# Shaping an antibody Fv against FliS

A lone tryptophan, flanked by leucines and isoleucines, marks the helical site studied here on FliS, a bacterial flagellar secretion chaperone.

Target sequence: MVNAAYAVNAYTQTKVTTAYNPVDLIIMLYDGATDFLEKAATAIKMKEVVVKIKYIDKTMAIIEELLKALNFEVGGEIALNLQNLYLHMMRELVLANAKNDINKINHVISLLRNLREAWVQIRNQV

Starting antibody Fv: VH: QVQLQQPGSELVRPGASVKLSCKASGYIFGTEPIHWVKQRPGQGLEWIGNILPILIHTNYNEKFKRKATLTVDTSSNTAYMELSSLTSEDSAVYFCTVLEEGYWGQGTSVTVSS VL: DVVMTQTPLSLPVSLGDQASISCRSSQSILDSDGNNSFHWYLQKPGQSPKLLIYKVSNRASGVPDRFSGSGSGTDFTLKISRVEAEDLGVYFCSQRLGSLVTFGGGTKLEIK

All structures and outcomes here are computed, and no experiment backs them. Numbering is sequential along each chain. Binder residues are marked VH or VL, and unmarked residues belong to the target. Each candidate is made from, and compared with, the working design, meaning the best so far.

## 1. VH Ile54Lys

In CDR-H2, VH Ile54 lies against Asn81, Leu82, Leu85 and Leu115, with a backbone hydrogen bond to Asn81. Would you expect lysine to destabilise the complex?

Prediction: Yes, the complex is likely destabilised. No reliable binding pose emerges, probably because a charge is costly to bury among leucines.

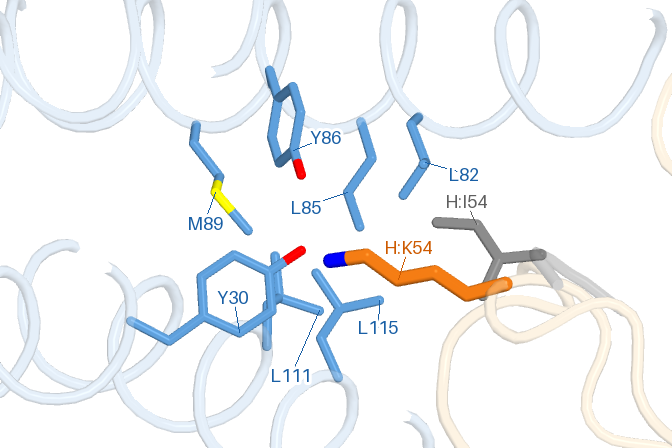
VH Ile54Lys laid onto the earlier pose near Leu82, Leu85 and Leu115, with the old side chain gray, the new one orange and target residues blue. In every panel, a dashed line is a polar contact in that particular model; the text counts only contacts that most of the models share.

## 2. VH Ile56Tyr

VH Ile56, also in CDR-H2, rests on Glu77 and Ile78. Can tyrosine be regarded as beneficial for engaging the target?

Prediction: No, it is inconsequential. Tyrosine keeps that packing and hydrogen-bonds to Glu77 and, through its backbone, Asn3. Such bonds may merely replace bonds to water.

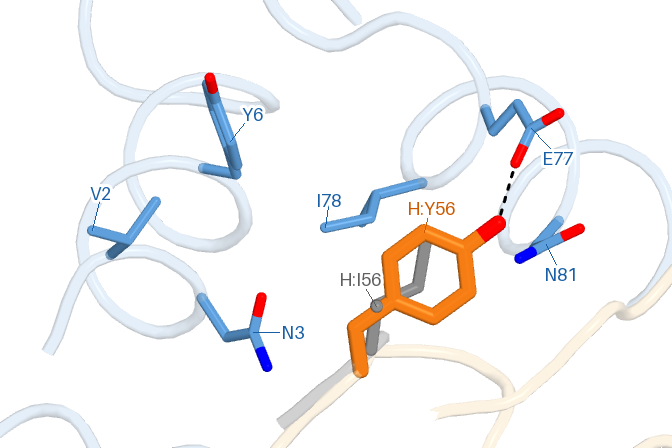
VH Ile56Tyr beside Asn3, Glu77 and Ile78.

## 3. VH Leu55Tyr + VH His57Leu

In the same loop, VH Leu55 contacts Leu82 and Trp119, while VH His57 touches Ile122. Would ordering this pair give you a better binder?

Prediction: No, a worse binder. Its placement on the target becomes uncertain. Tyrosine may be too bulky beside Trp119, though either replacement could be responsible.

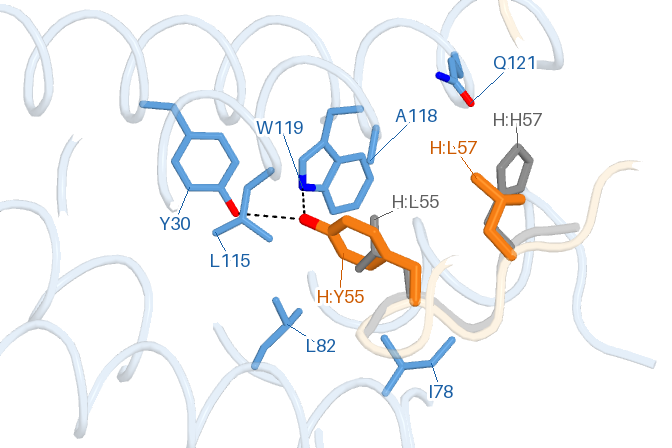
VH Leu55Tyr + VH His57Leu near Leu82, Trp119 and Gln121.

## 4. VH Ile28Leu + VL Ser99Arg

VH Ile28 in CDR-H1 touches His88, and VL Ser99 in CDR-L3 touches Gln121. Is this candidate affinity-enhancing, affinity-reducing or neutral?

Prediction: Neutral. The leucine makes no lasting contact, while the arginine spans Gln121 and Gln125. The loss and gain may cancel, or both may be minor.

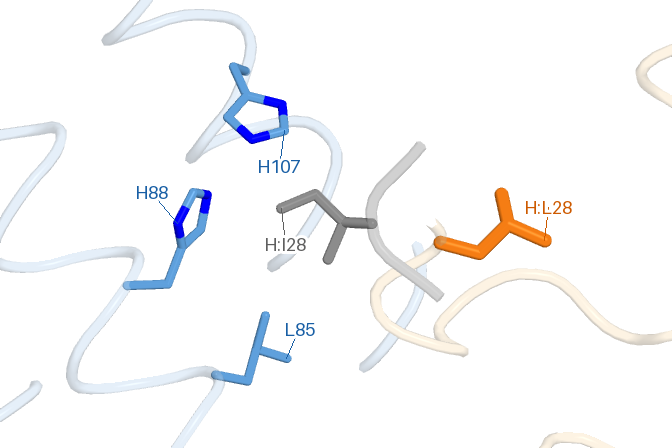
VH Ile28Leu with Leu85, His88 and His107.

## 5. VH His57Phe + VL Ser99Thr

VH His57 meets Ile122, and VL Ser99 meets Gln121. Would you expect this pair to destabilise the complex?

Prediction: No, the complex is likely stabilised, and this becomes the working design. Phenylalanine spreads across Asn3, Gln121, Ile122 and Gln125, threonine stays on Gln121, and VH Ile28 leaves His88. The ring's wider nonpolar coverage is a plausible cause, but neither replacement is tested alone.

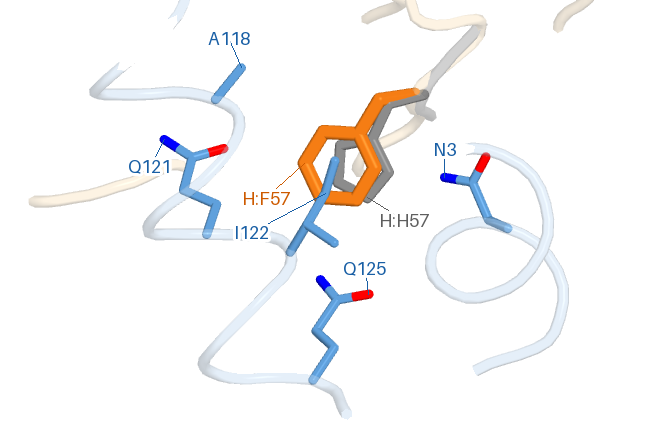
VH His57Phe among Asn3, Gln121, Ile122 and Gln125.

## 6. VH Thr31Val

VH Thr31 in CDR-H1 sits against Leu85 and Leu111. Is valine beneficial for engagement?

Prediction: No, it is strongly detrimental, leaving no dependable pose. Valine matches threonine's shape, so the hydroxyl probably matters, perhaps as a partner for nearby Asn114.

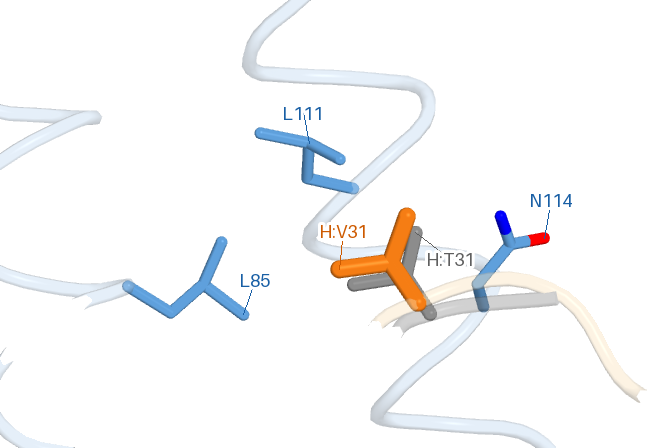
VH Thr31Val near Leu85, Leu111 and Asn114.

## 7. VL Thr99Ala

VL Thr99 leans on Gln121. Would ordering the alanine version give you a better binder?

Prediction: Yes, a better binder, which is carried forward. Alanine still touches Gln121, and framework residue VH Thr74 loses a hydrogen bond to Asn81. These contacts do not explain the gain.

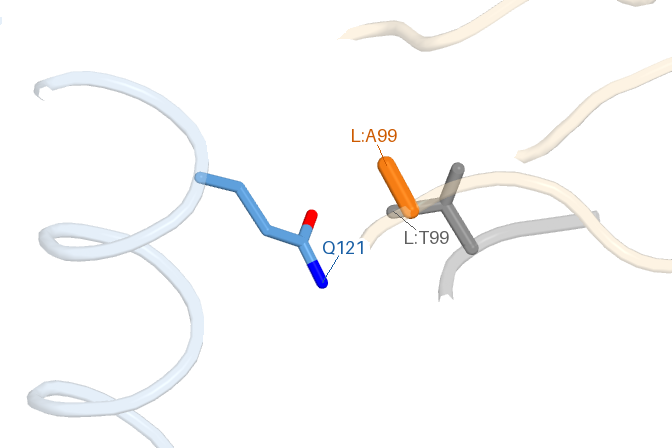
VL Thr99Ala beside Gln121.

## 8. VH Phe57Tyr

VH Phe57 now covers Asn3, Ala4, Gln121, Ile122 and Gln125. Does tyrosine enhance affinity, reduce it or leave it unchanged?

Prediction: It reduces affinity. Tyrosine hydrogen-bonds to Gln125 but gives up Ala4 and Gln121, and VH Asn59 loses its own bond to Gln125. The hydroxyl seems to displace an existing partner at the expense of packing.

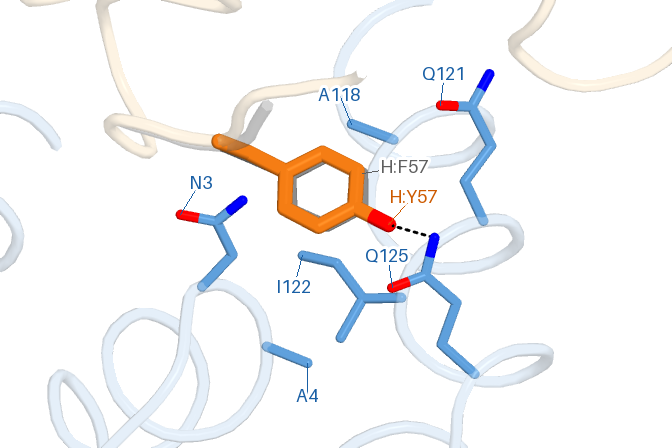
VH Phe57Tyr with Asn3, Ala4, Gln121, Ile122 and Gln125.

## 9. VH Pro53Gln

VH Pro53 in CDR-H2 only grazes Asn81. Would you expect glutamine to destabilise the complex?

Prediction: No, stability likely stays the same. Glutamine's contact is equally faint, suggesting that this side chain contributes little to the interface.

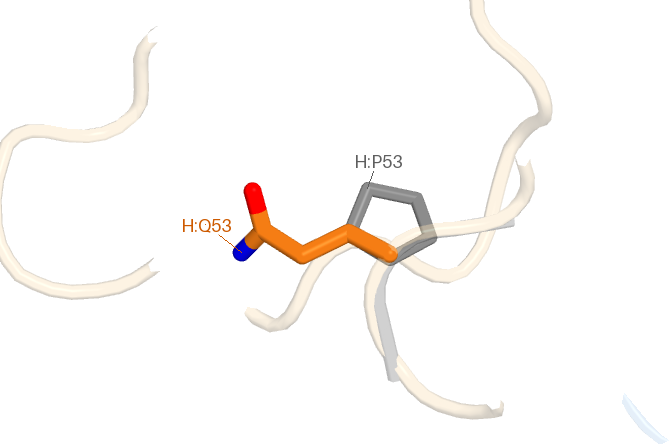
VH Pro53Gln, with no target residue close enough to draw.

## 10. VL Gly98Ser + VL Ala99Gln

In CDR-L3, VL Gly98 hydrogen-bonds to Gln121 through its backbone, and VL Ala99 touches the same residue. Is this pair beneficial for engagement?

Prediction: No, it is detrimental. The new glutamine still meets Gln121, but the serine has no steady contact. Larger side chains may shift the loop, though this candidate cannot separate their effects.

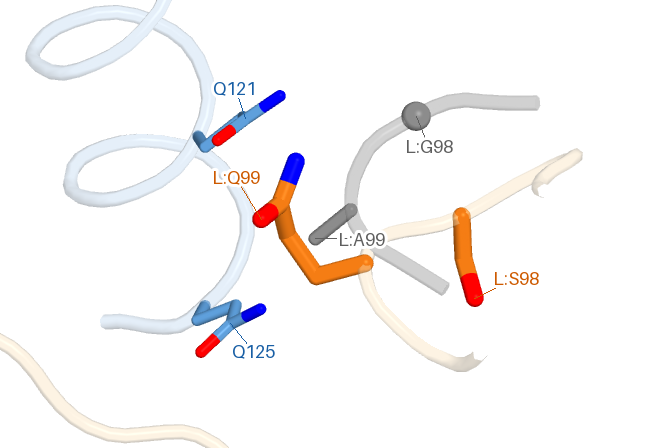
VL Gly98Ser + VL Ala99Gln near Gln121 and Gln125.

## 11. VH Ile54Leu

VH Ile54 nestles among Asn81, Leu82, Leu85 and Leu115. Would ordering its isomer, leucine, give you a better binder?

Prediction: No, a far worse binder. Leucine retains the backbone bond to Asn81 and most of the packing, but loses Leu82. Hydrophobicity is apparently not enough here, and isoleucine's branch at the beta carbon, next to the backbone, may provide the fit.

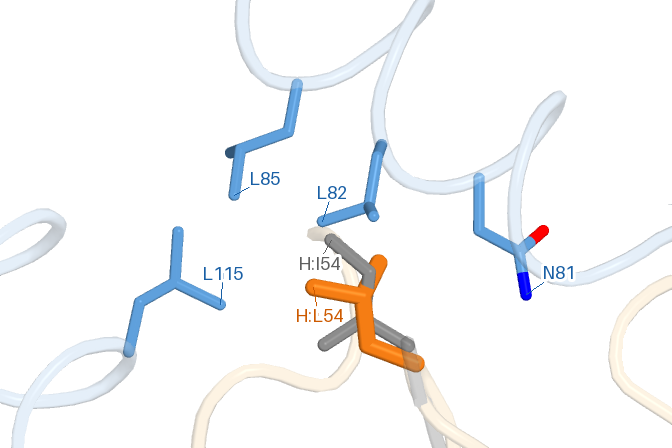
VH Ile54Leu among Asn81, Leu82, Leu85 and Leu115.

## 12. VH Leu52Val

VH Leu52 in CDR-H2 just brushes Ala118. Is valine affinity-enhancing, affinity-reducing or neutral?

Prediction: Affinity-enhancing, so it joins the working design. Valine settles against Ala118 and VH Thr74 regains its bond to Asn81, although VH Ile54 loses Leu115. The shorter side chain may let the loop sit closer to the helix.

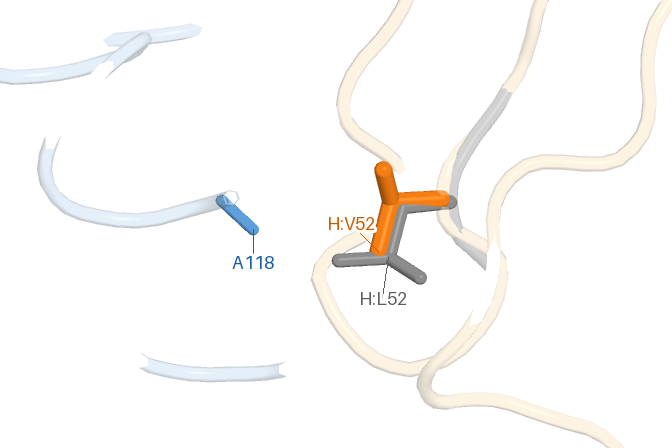
VH Leu52Val beside Ala118.

## 13. VH Leu55Ile + VH Asn59His

VH Leu55 rests on Leu82 and Trp119, and VH Asn59, further along CDR-H2, hydrogen-bonds to Gln125. Would you expect this pair to destabilise the complex?

Prediction: Yes, it is likely destabilised by a large margin. Isoleucine keeps Trp119 but trades Leu82 for Ile78, Ala118 and Ile122. Histidine bonds to Gln121 instead of Gln125, and VH Thr31 leaves Leu85 and Leu111. Together the replacements may tilt the binder away from that leucine patch.

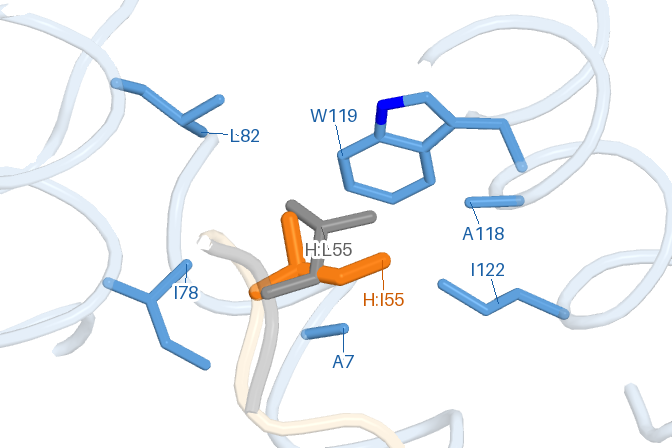
VH Leu55Ile with Ile78, Leu82, Ala118, Trp119 and Ile122.

## 14. VH Leu55Met + VL Arg96Ile

VH Leu55 touches Leu82 and Trp119, while VL Arg96 in CDR-L3 forms a salt bridge with Glu117. Is this pair beneficial for engagement?

Prediction: No, it is strongly detrimental. Methionine keeps Trp119 but swaps Leu82 for Ile122, and the isoleucine makes no stable contact. VH Thr31 loses Leu111, VH Glu32 its bond to Asn114, and VH Val52 its hold on Ala118. Removing the salt bridge is a plausible cause, but methionine may share the blame.

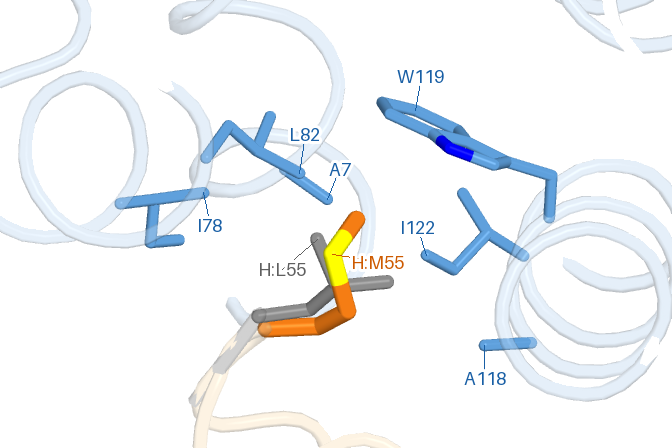
VH Leu55Met near Leu82, Trp119 and Ile122.

## 15. VH Ile28Tyr + VH Ile54Thr

VH Ile28 currently touches His88 and His107. VH Ile54 contacts Asn81, Leu82 and Leu85, with its backbone bonded to Asn81. Would ordering this pair give you a better binder?

Prediction: Yes, a better binder, and both replacements are kept. Tyrosine lies across Leu85, His88 and Leu111. Threonine retains Asn81 and Leu82 and exchanges Leu85 for Leu115, which VH Leu55 now also reaches. The ring may cover the leucines while threonine preserves beta branching, but their separate contributions are unknown.

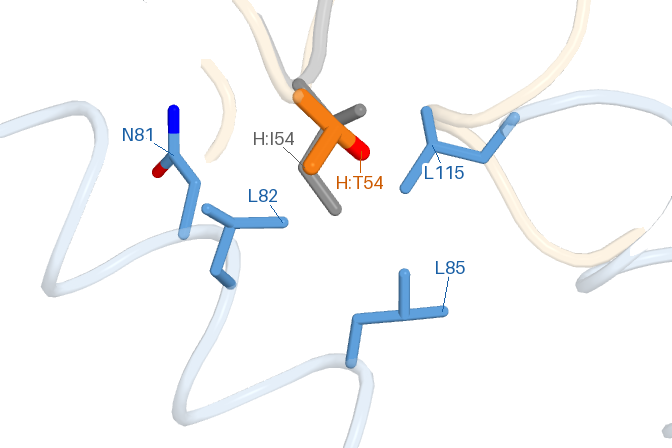
VH Ile54Thr among Asn81, Leu82, Leu85 and Leu115.

## 16. VH Tyr28Thr

VH Tyr28 spans Leu85, His88 and Leu111. How would you classify threonine's effect on affinity?

Prediction: Strongly affinity-reducing. Threonine makes no persistent contact, VH Thr31 loses Leu85, and VH Thr74 loses its bond to Asn81. A short side chain probably cannot reach the patch the ring covers.

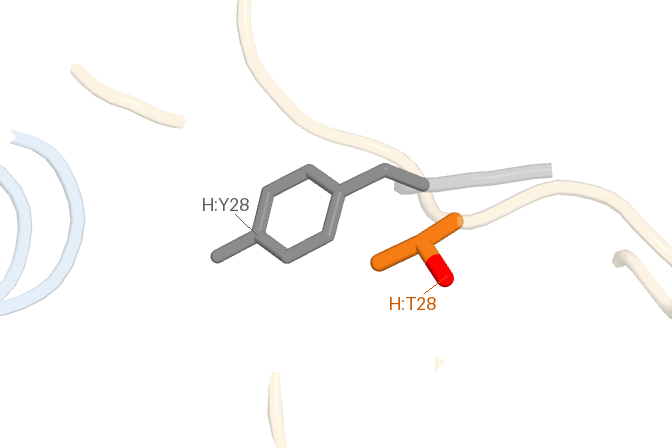
VH Tyr28Thr, with the old binder laid onto the new pose and no target residue close enough to draw.

## 17. VL Gly98Ser

The backbone of VL Gly98 hydrogen-bonds to Gln121. Would you expect serine alone to destabilise the complex?

Prediction: No, stability likely stays the same. Serine only skims Gln121, so the bond appears dispensable. This points to glutamine, or the combination, as the problem in candidate 10, although the working design has since changed.

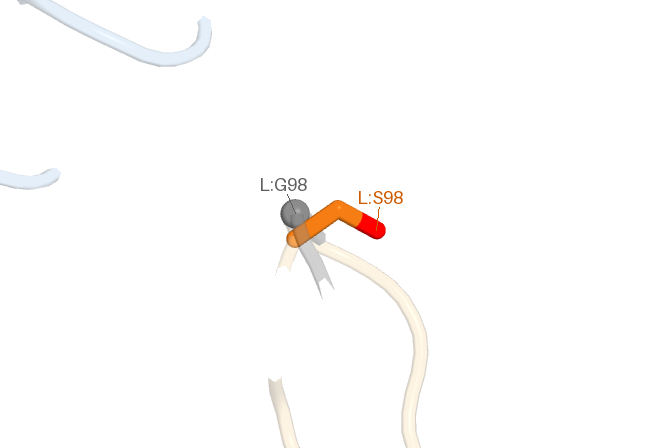
VL Gly98Ser, with no target residue near enough to draw.

## The resulting design

Candidate 15 is the best overall, carrying VH Ile28Tyr + VH Leu52Val + VH Ile54Thr + VH His57Phe + VL Ser99Ala. Its interface is modelled with confidence, and it is predicted to bind far better than the starting Fv.

Final sequence: VH: QVQLQQPGSELVRPGASVKLSCKASGYYFGTEPIHWVKQRPGQGLEWIGNIVPTLIFTNYNEKFKRKATLTVDTSSNTAYMELSSLTSEDSAVYFCTVLEEGYWGQGTSVTVSS VL: DVVMTQTPLSLPVSLGDQASISCRSSQSILDSDGNNSFHWYLQKPGQSPKLLIYKVSNRASGVPDRFSGSGSGTDFTLKISRVEAEDLGVYFCSQRLGALVTFGGGTKLEIK

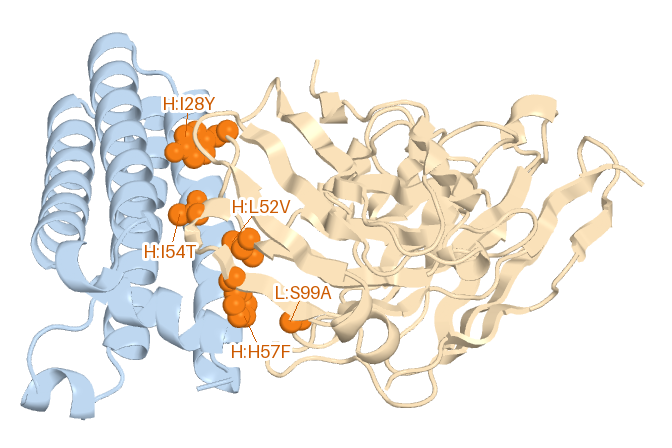
The final complex, with the target pale blue, the binder pale orange and side chains that differ from the start as orange spheres.

## What this target wants

The predictions favor a closely fitted CDR-H2: VH Val52 against Ala118, a beta-branched residue such as VH Thr54 at Asn81 and Leu82, VH Leu55 against Leu82, Leu115 and Trp119, and the nonpolar ring of VH Phe57 over Ile122. In CDR-H1, they favor aromatic VH Tyr28 across Leu85, His88 and Leu111, and VH Thr31, which joins VH Glu32 in hydrogen-bonding to Asn114.

At the polar rim, the favored design has a small VL Ala99 beside Gln121 and keeps VH Asn59 bonded to Gln125 and VL Arg96 paired with Glu117. The evidence for these last two, and for VH Leu55, comes only from paired replacements. VH positions 53 and 56 and VL position 98 tolerate the single replacements tried.

The predictions argue against lysine or leucine at VH position 54, valine at VH 31, tyrosine at VH 57 and threonine at VH 28. Here even an isomer or a single hydroxyl can change the predicted fit.